# Tuning a nanobody against a cyanobacterial DUF2808 protein

The starting design is a 116-residue nanobody that lays its long CDR3 loop along a strand of a DUF2808 domain-containing protein from Cyanobacteriota, while its body leans on nearby target loops. All structures and binding outcomes here are computed, and none is measured.

Target: MSRVSLLPMRRTLGWSIAACLLVTTVFAPSAAADTRKTFCHLNVKTPVLKKTQNSAKCQFSQFQGNAYVVMYPASRSPLEFQFPVAQQGLTYQRANYEEGVKFTTPFLTLKVFWADPGTDRKF

Starting nanobody: QLQLVESGGGLVQAGGSLRLSCTASGSTYYMGWFRQGPGKEREFVAVISRSGDSTHYVDSVKGRFTISRDNAKNTLYLQMNSLKSEDTAVYYCAANIRDVVTFNYWGKGTRVTVSS

Numbering is sequential along each chain, not an antibody scheme. Nanobody residues Val100 to Asn104 follow the target's Leu79–Phe83 strand, and nanobody Arg98 forms a salt bridge with target Glu80. The nanobody's Phe44, Val47 and His56 meet the target's Thr46–Val48 loop.

## p.Tyr30His + p.Tyr105His

Does this pair strengthen or weaken the predicted complex? It strengthens it greatly, and the mutant becomes the incumbent, the design to build on and beat.

Nanobody His30 rests against target Val48, whereas Tyr30 has no steady partner. Position 105 gives up a glancing touch on target Gln87. The new contact may explain the gain, but neither substitution is tested alone.

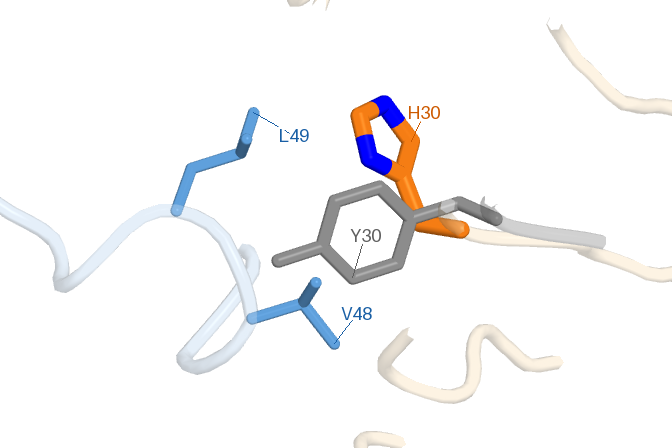
The p.Tyr30His site near target Val48 and Leu49, with the old side chain gray, the new one orange and target residues blue. Here and below, any dashes link polar atoms that lie close in one sampled model; the text follows the consensus of the predictions, so the two can differ.

## p.Asn104Asp

Is this mutant predicted to bind more tightly or more loosely than the incumbent? Far more loosely.

Nanobody Asn104 hydrogen-bonds to target Gln82 and, through its backbone, to Gln87. With aspartate, no reliable pose emerges. The shapes are similar, so the added charge or lost amide donor is probably responsible.

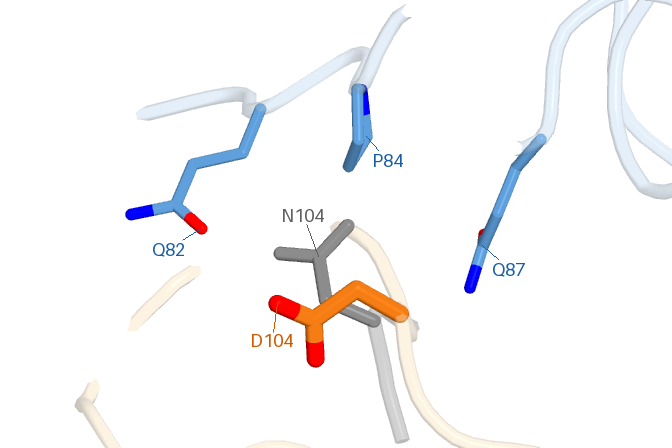
The p.Asn104Asp site with target Gln82, Pro84 and Gln87.

## p.Val47His

Is p.Val47His worse at binding than the incumbent? No, it is predicted to be better, and it is carried forward.

Both side chains lie against target Val48, so the contacts leave the gain unexplained.

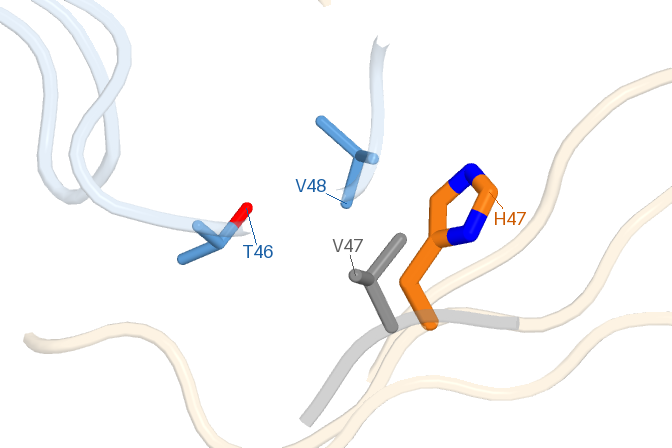
The p.Val47His site with target Thr46 and Val48.

## p.Thr102Leu + p.Asn104Ser

Suppose both substitutions go in: is binding predicted to drop? Yes, steeply.

Nanobody Thr102 touches target Phe81 and Phe83 and hydrogen-bonds to the backbone of Gln82, also a partner of nanobody Asn104. The mutant cannot be placed confidently. Leucine lacks the hydroxyl and serine shortens the reach, so either could be at fault.

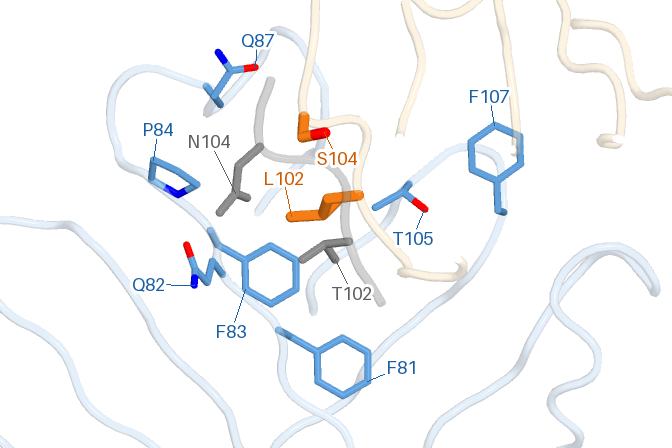
The p.Thr102Leu + p.Asn104Ser sites with target Phe81, Gln82, Phe83 and Gln87.

## p.Val101Lys

Which way does p.Val101Lys shift predicted affinity? Sharply downward.

Nanobody Val101 nestles among target Leu49, Leu79 and Phe81, pairing backbones with Glu80. Lysine leaves no dependable pose, plausibly because a long, charged chain suits this oily patch poorly.

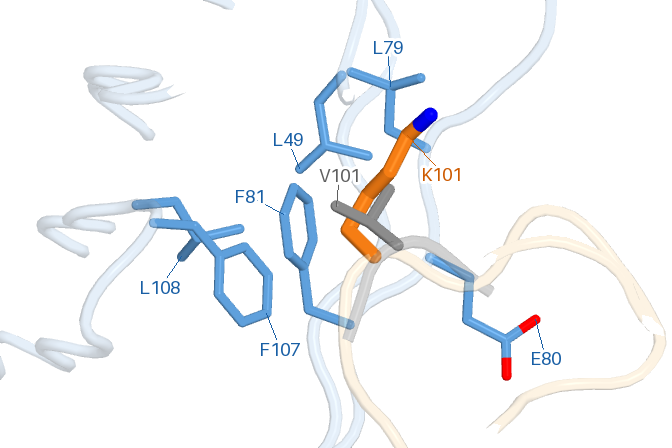
The p.Val101Lys site with target Leu49, Leu79, Glu80 and Phe81.

## p.Val101Ala

Would alanine here make the nanobody a worse or better binder? Much worse, by prediction.

Ala101 keeps the backbone bond to target Glu80 and the contact with Phe81, but loses Leu49 and Leu79, and the pose shifts. A methyl group seems too small to fill the space.

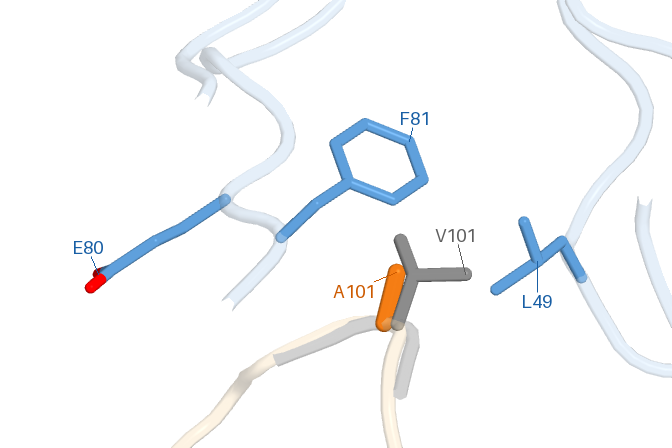
The p.Val101Ala site with target Leu49, Glu80 and Phe81, the old binder laid onto the new pose.

## p.His56Phe

Does p.His56Phe strengthen or weaken the modelled complex? It weakens it.

The incumbent's His56 lies against target Pro47 and Val48 and hydrogen-bonds to the Pro47 backbone. Phenylalanine touches target Thr46 instead. Its ring has no nitrogen to donate that bond, which may explain the loss.

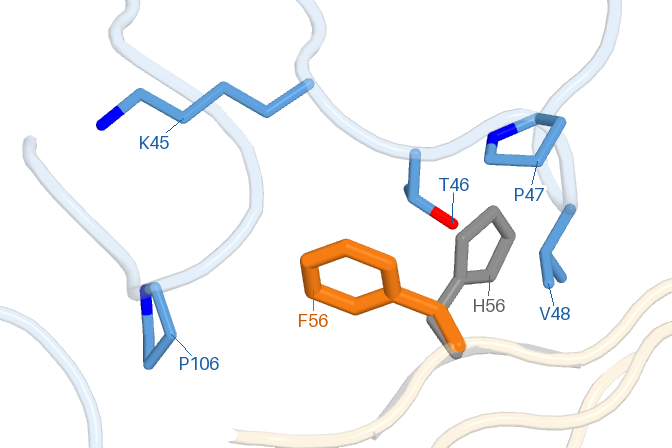
The p.His56Phe site with target Thr46, Pro47 and Val48, the old binder laid onto the new pose.

## p.His56Arg + p.Phe103Ser

Should we expect this mutant to hold the target more tightly or more loosely? Much more loosely, the prediction says.

Arginine replaces the compact ring beside target Pro47 and Val48, while serine removes the aromatic partner of target Phe107. The pose becomes uncertain, and the two effects cannot be separated.

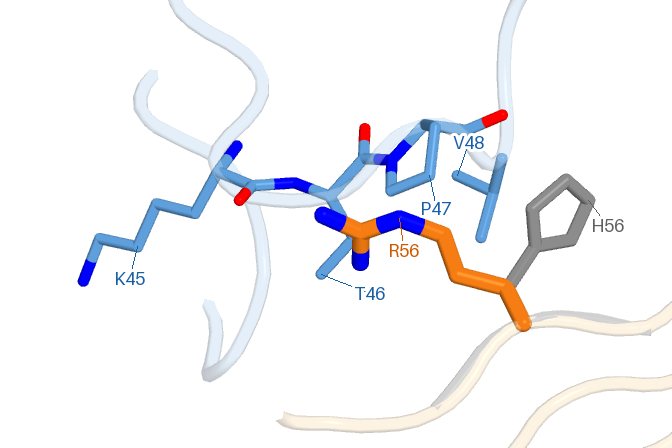
The p.His56Arg site with target Thr46, Pro47 and Val48, the mutant laid onto the earlier pose.

## p.Arg98Tyr

Is p.Arg98Tyr a poorer binder than the incumbent? Yes, it is predicted to be far poorer.

Nanobody Arg98 pairs with the negative charge of target Glu80, and the tyrosine mutant finds no convincing pose. The cause could be the missing charge or a rigid ring that fits the loop badly.

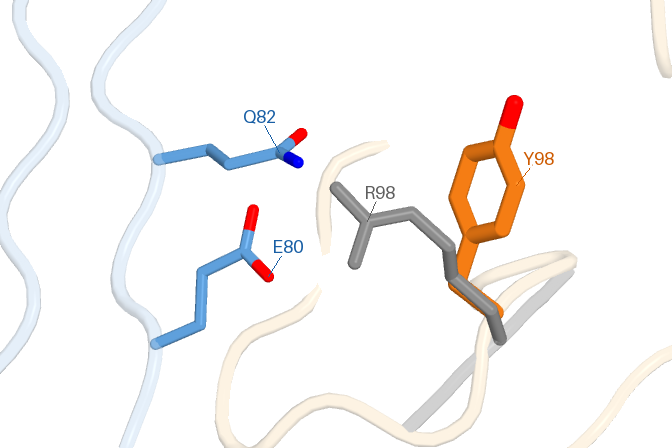
The p.Arg98Tyr site with target Glu80 and Gln82, the mutant laid onto the earlier pose.

## p.His56Tyr

With p.His56Tyr in place, is binding predicted to drop? Yes, it is.

Tyrosine spreads over target Lys45, Thr46 and Pro47 but gives up histidine's Val48 contact and its bond to the Pro47 backbone. As with phenylalanine, the larger ring appears to fit this loop less well.

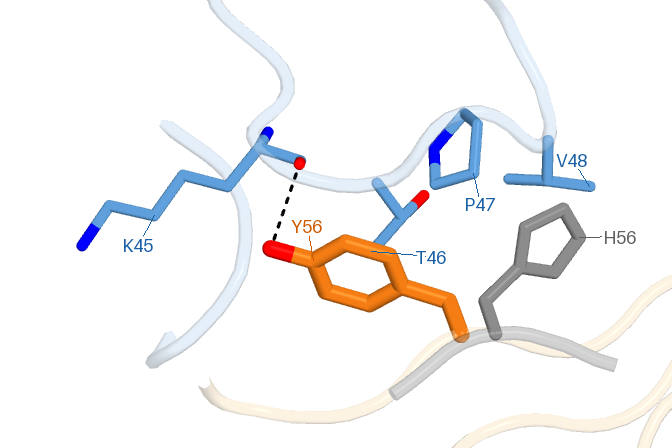
The p.His56Tyr site with target Lys45, Thr46, Pro47 and Val48.

## p.His56Tyr + p.Thr102Gln

In which direction does this pair move computed affinity? A long way down.

Nanobody Tyr56 again lacks the bond to target Pro47. Nanobody Gln102 still touches target Phe83 but loses Phe81 and the bond to the Gln82 backbone, although nanobody Val101 now reaches target Leu108. Since p.His56Tyr alone costs less, glutamine probably adds to the damage.

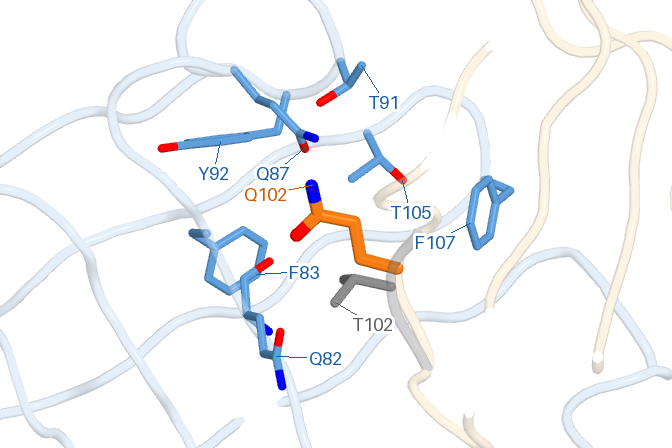
The p.Thr102Gln site with target Gln82, Phe83, Gln87 and Phe107.

## p.Val101Leu + p.Asn104Gly

Would these substitutions make predicted binding worse or better? Far worse.

No trustworthy pose remains. Leucine may crowd valine's niche among target Leu49, Leu79 and Phe81, while glycine removes the side chain that engages target Gln82 and may loosen the loop. Either could account for the result.

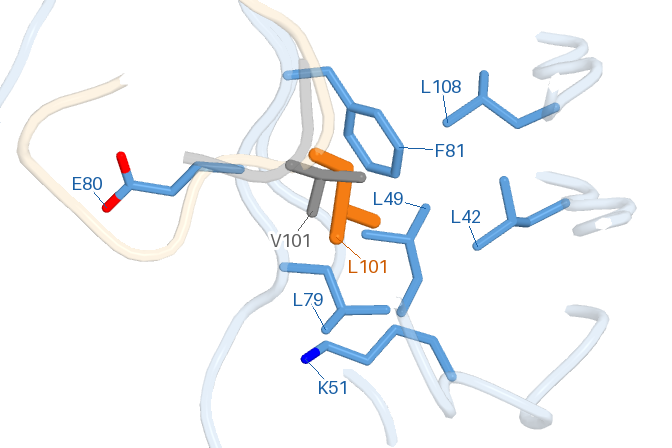
The p.Val101Leu site with target Leu49, Leu79, Phe81 and Leu108.

## p.Val101Pro

Does proline strengthen or weaken the predicted complex? It weakens it severely.

Valine pairs its backbone with that of target Glu80. Proline has no backbone NH and constrains the chain, which probably disrupts that pairing and would explain why the nanobody has no clear placement.

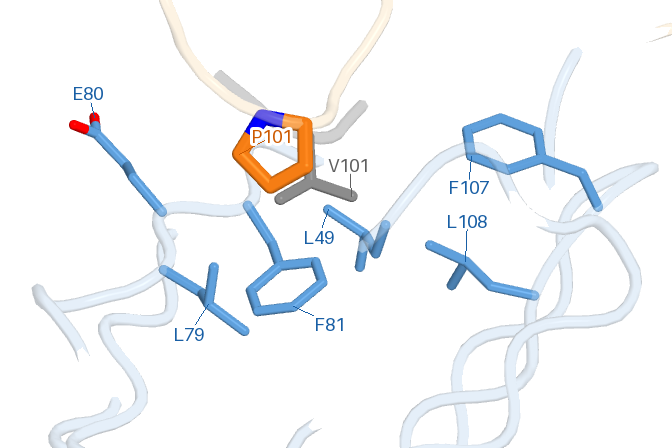
The p.Val101Pro site with target Leu49, Leu79, Glu80 and Phe81, the mutant laid onto the earlier pose.

## p.Val100Asn

Is this mutant expected to bind more tightly or more loosely than the incumbent? Far more loosely.

Nanobody Val100 lies along target Glu80, Phe81 and Gln82, while asparagine leaves the pose unresolved. Valine's branched, nonpolar side chain may help both by packing and by keeping the backbone extended.

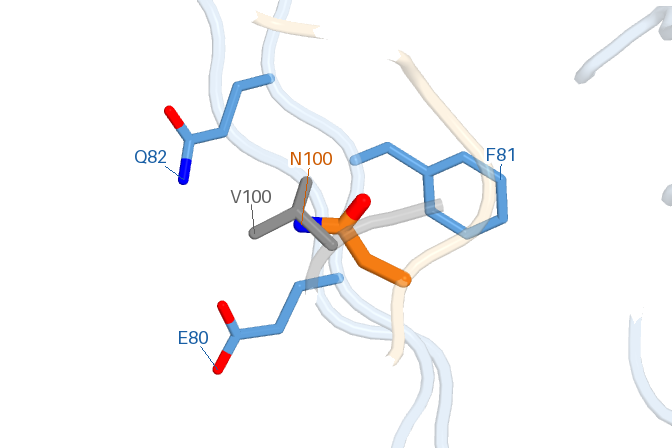
The p.Val100Asn site with target Glu80, Phe81 and Gln82.

## p.His47Ala + p.Thr102Ile

Is this mutant worse at binding than the incumbent? Yes, much worse in the prediction.

Alanine removes the ring that meets target Val48. Isoleucine keeps threonine's branching but lacks the hydroxyl that bonds to the backbone of target Gln82. No credible pose results, and neither substitution can be singled out.

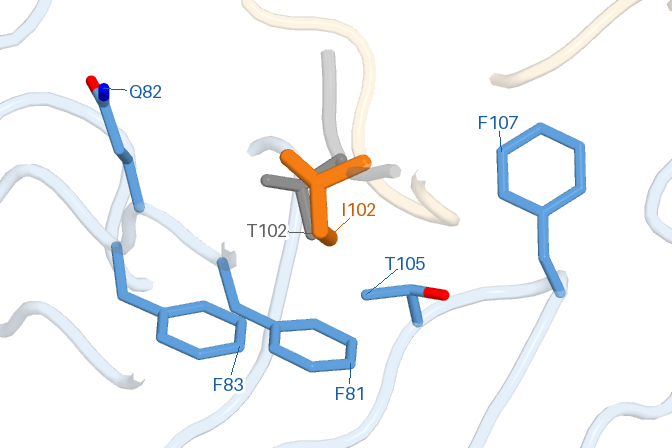
The p.Thr102Ile site with target Phe81, Gln82 and Phe83.

## p.Asp99Asn

If p.Asp99Asn is introduced, is binding predicted to drop? No, it is predicted to rise, and this mutant becomes the incumbent.

Nanobody Asp99 has no lasting target contact, whereas Asn99 pairs backbones with target Glu80. Removing a negative charge may let the loop approach that glutamate. Nanobody His47 gains target Phe107, nanobody Ser54 gains target Val48, and nanobody Asn104 moves its bond to the backbone of target Gln82. The nanobody's Arg98 loses its salt bridge, so that bridge appears dispensable here.

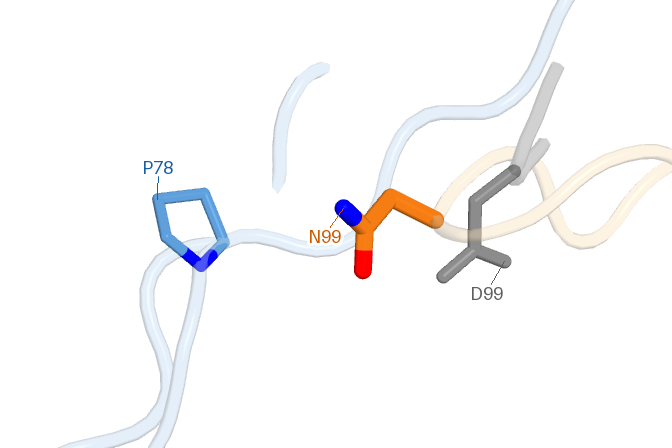
The p.Asp99Asn site with target Pro78.

## What this target wants

The best design carries p.Tyr30His + p.Val47His + p.Asp99Asn + p.Tyr105His. Its interface is confidently modelled, and its predicted binding is far better than the starting design's.

Final nanobody: QLQLVESGGGLVQAGGSLRLSCTASGSTYHMGWFRQGPGKEREFVAHISRSGDSTHYVDSVKGRFTISRDNAKNTLYLQMNSLKSEDTAVYYCAANIRNVVTFNHWGKGTRVTVSS

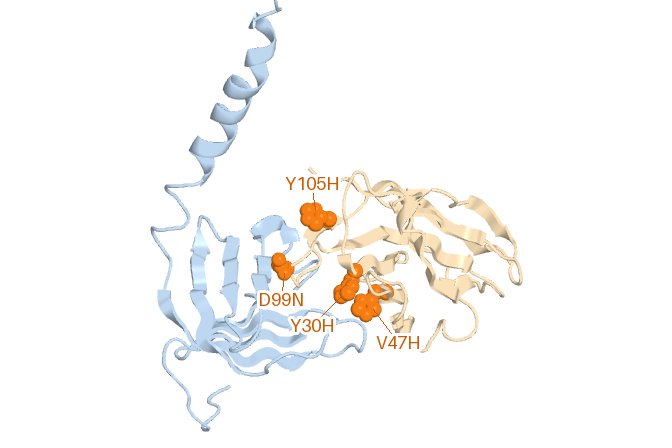
The final complex, target pale blue and nanobody pale orange, with side chains that differ from the start as orange spheres.

The predictions favor a binder loop that follows the target's Leu79–Phe83 strand closely. On the nanobody, that means neutral Asn99, compact, branched, nonpolar Val100 and Val101, and the hydrogen-bonding side chains of Thr102 and Asn104. Nanobody Phe103 supplies an aromatic partner for target Phe107, though it is never varied alone.

Against the target's Thr46–Val48 loop, they favor small polar rings: histidine at nanobody positions 47 and 56, and possibly 30. In the final complex, nanobody His30, His47 and Ser54 hydrogen-bond to this loop, while His56 simply rests against it.

On the nanobody, the predictions argue against larger aromatics at 56, tyrosine at 98, aspartate at 99 or 104, and asparagine at 100. Position 101 appears to reject lysine, alanine and proline alike. Larger side chains at 102 also look risky, although that evidence comes only from paired substitutions.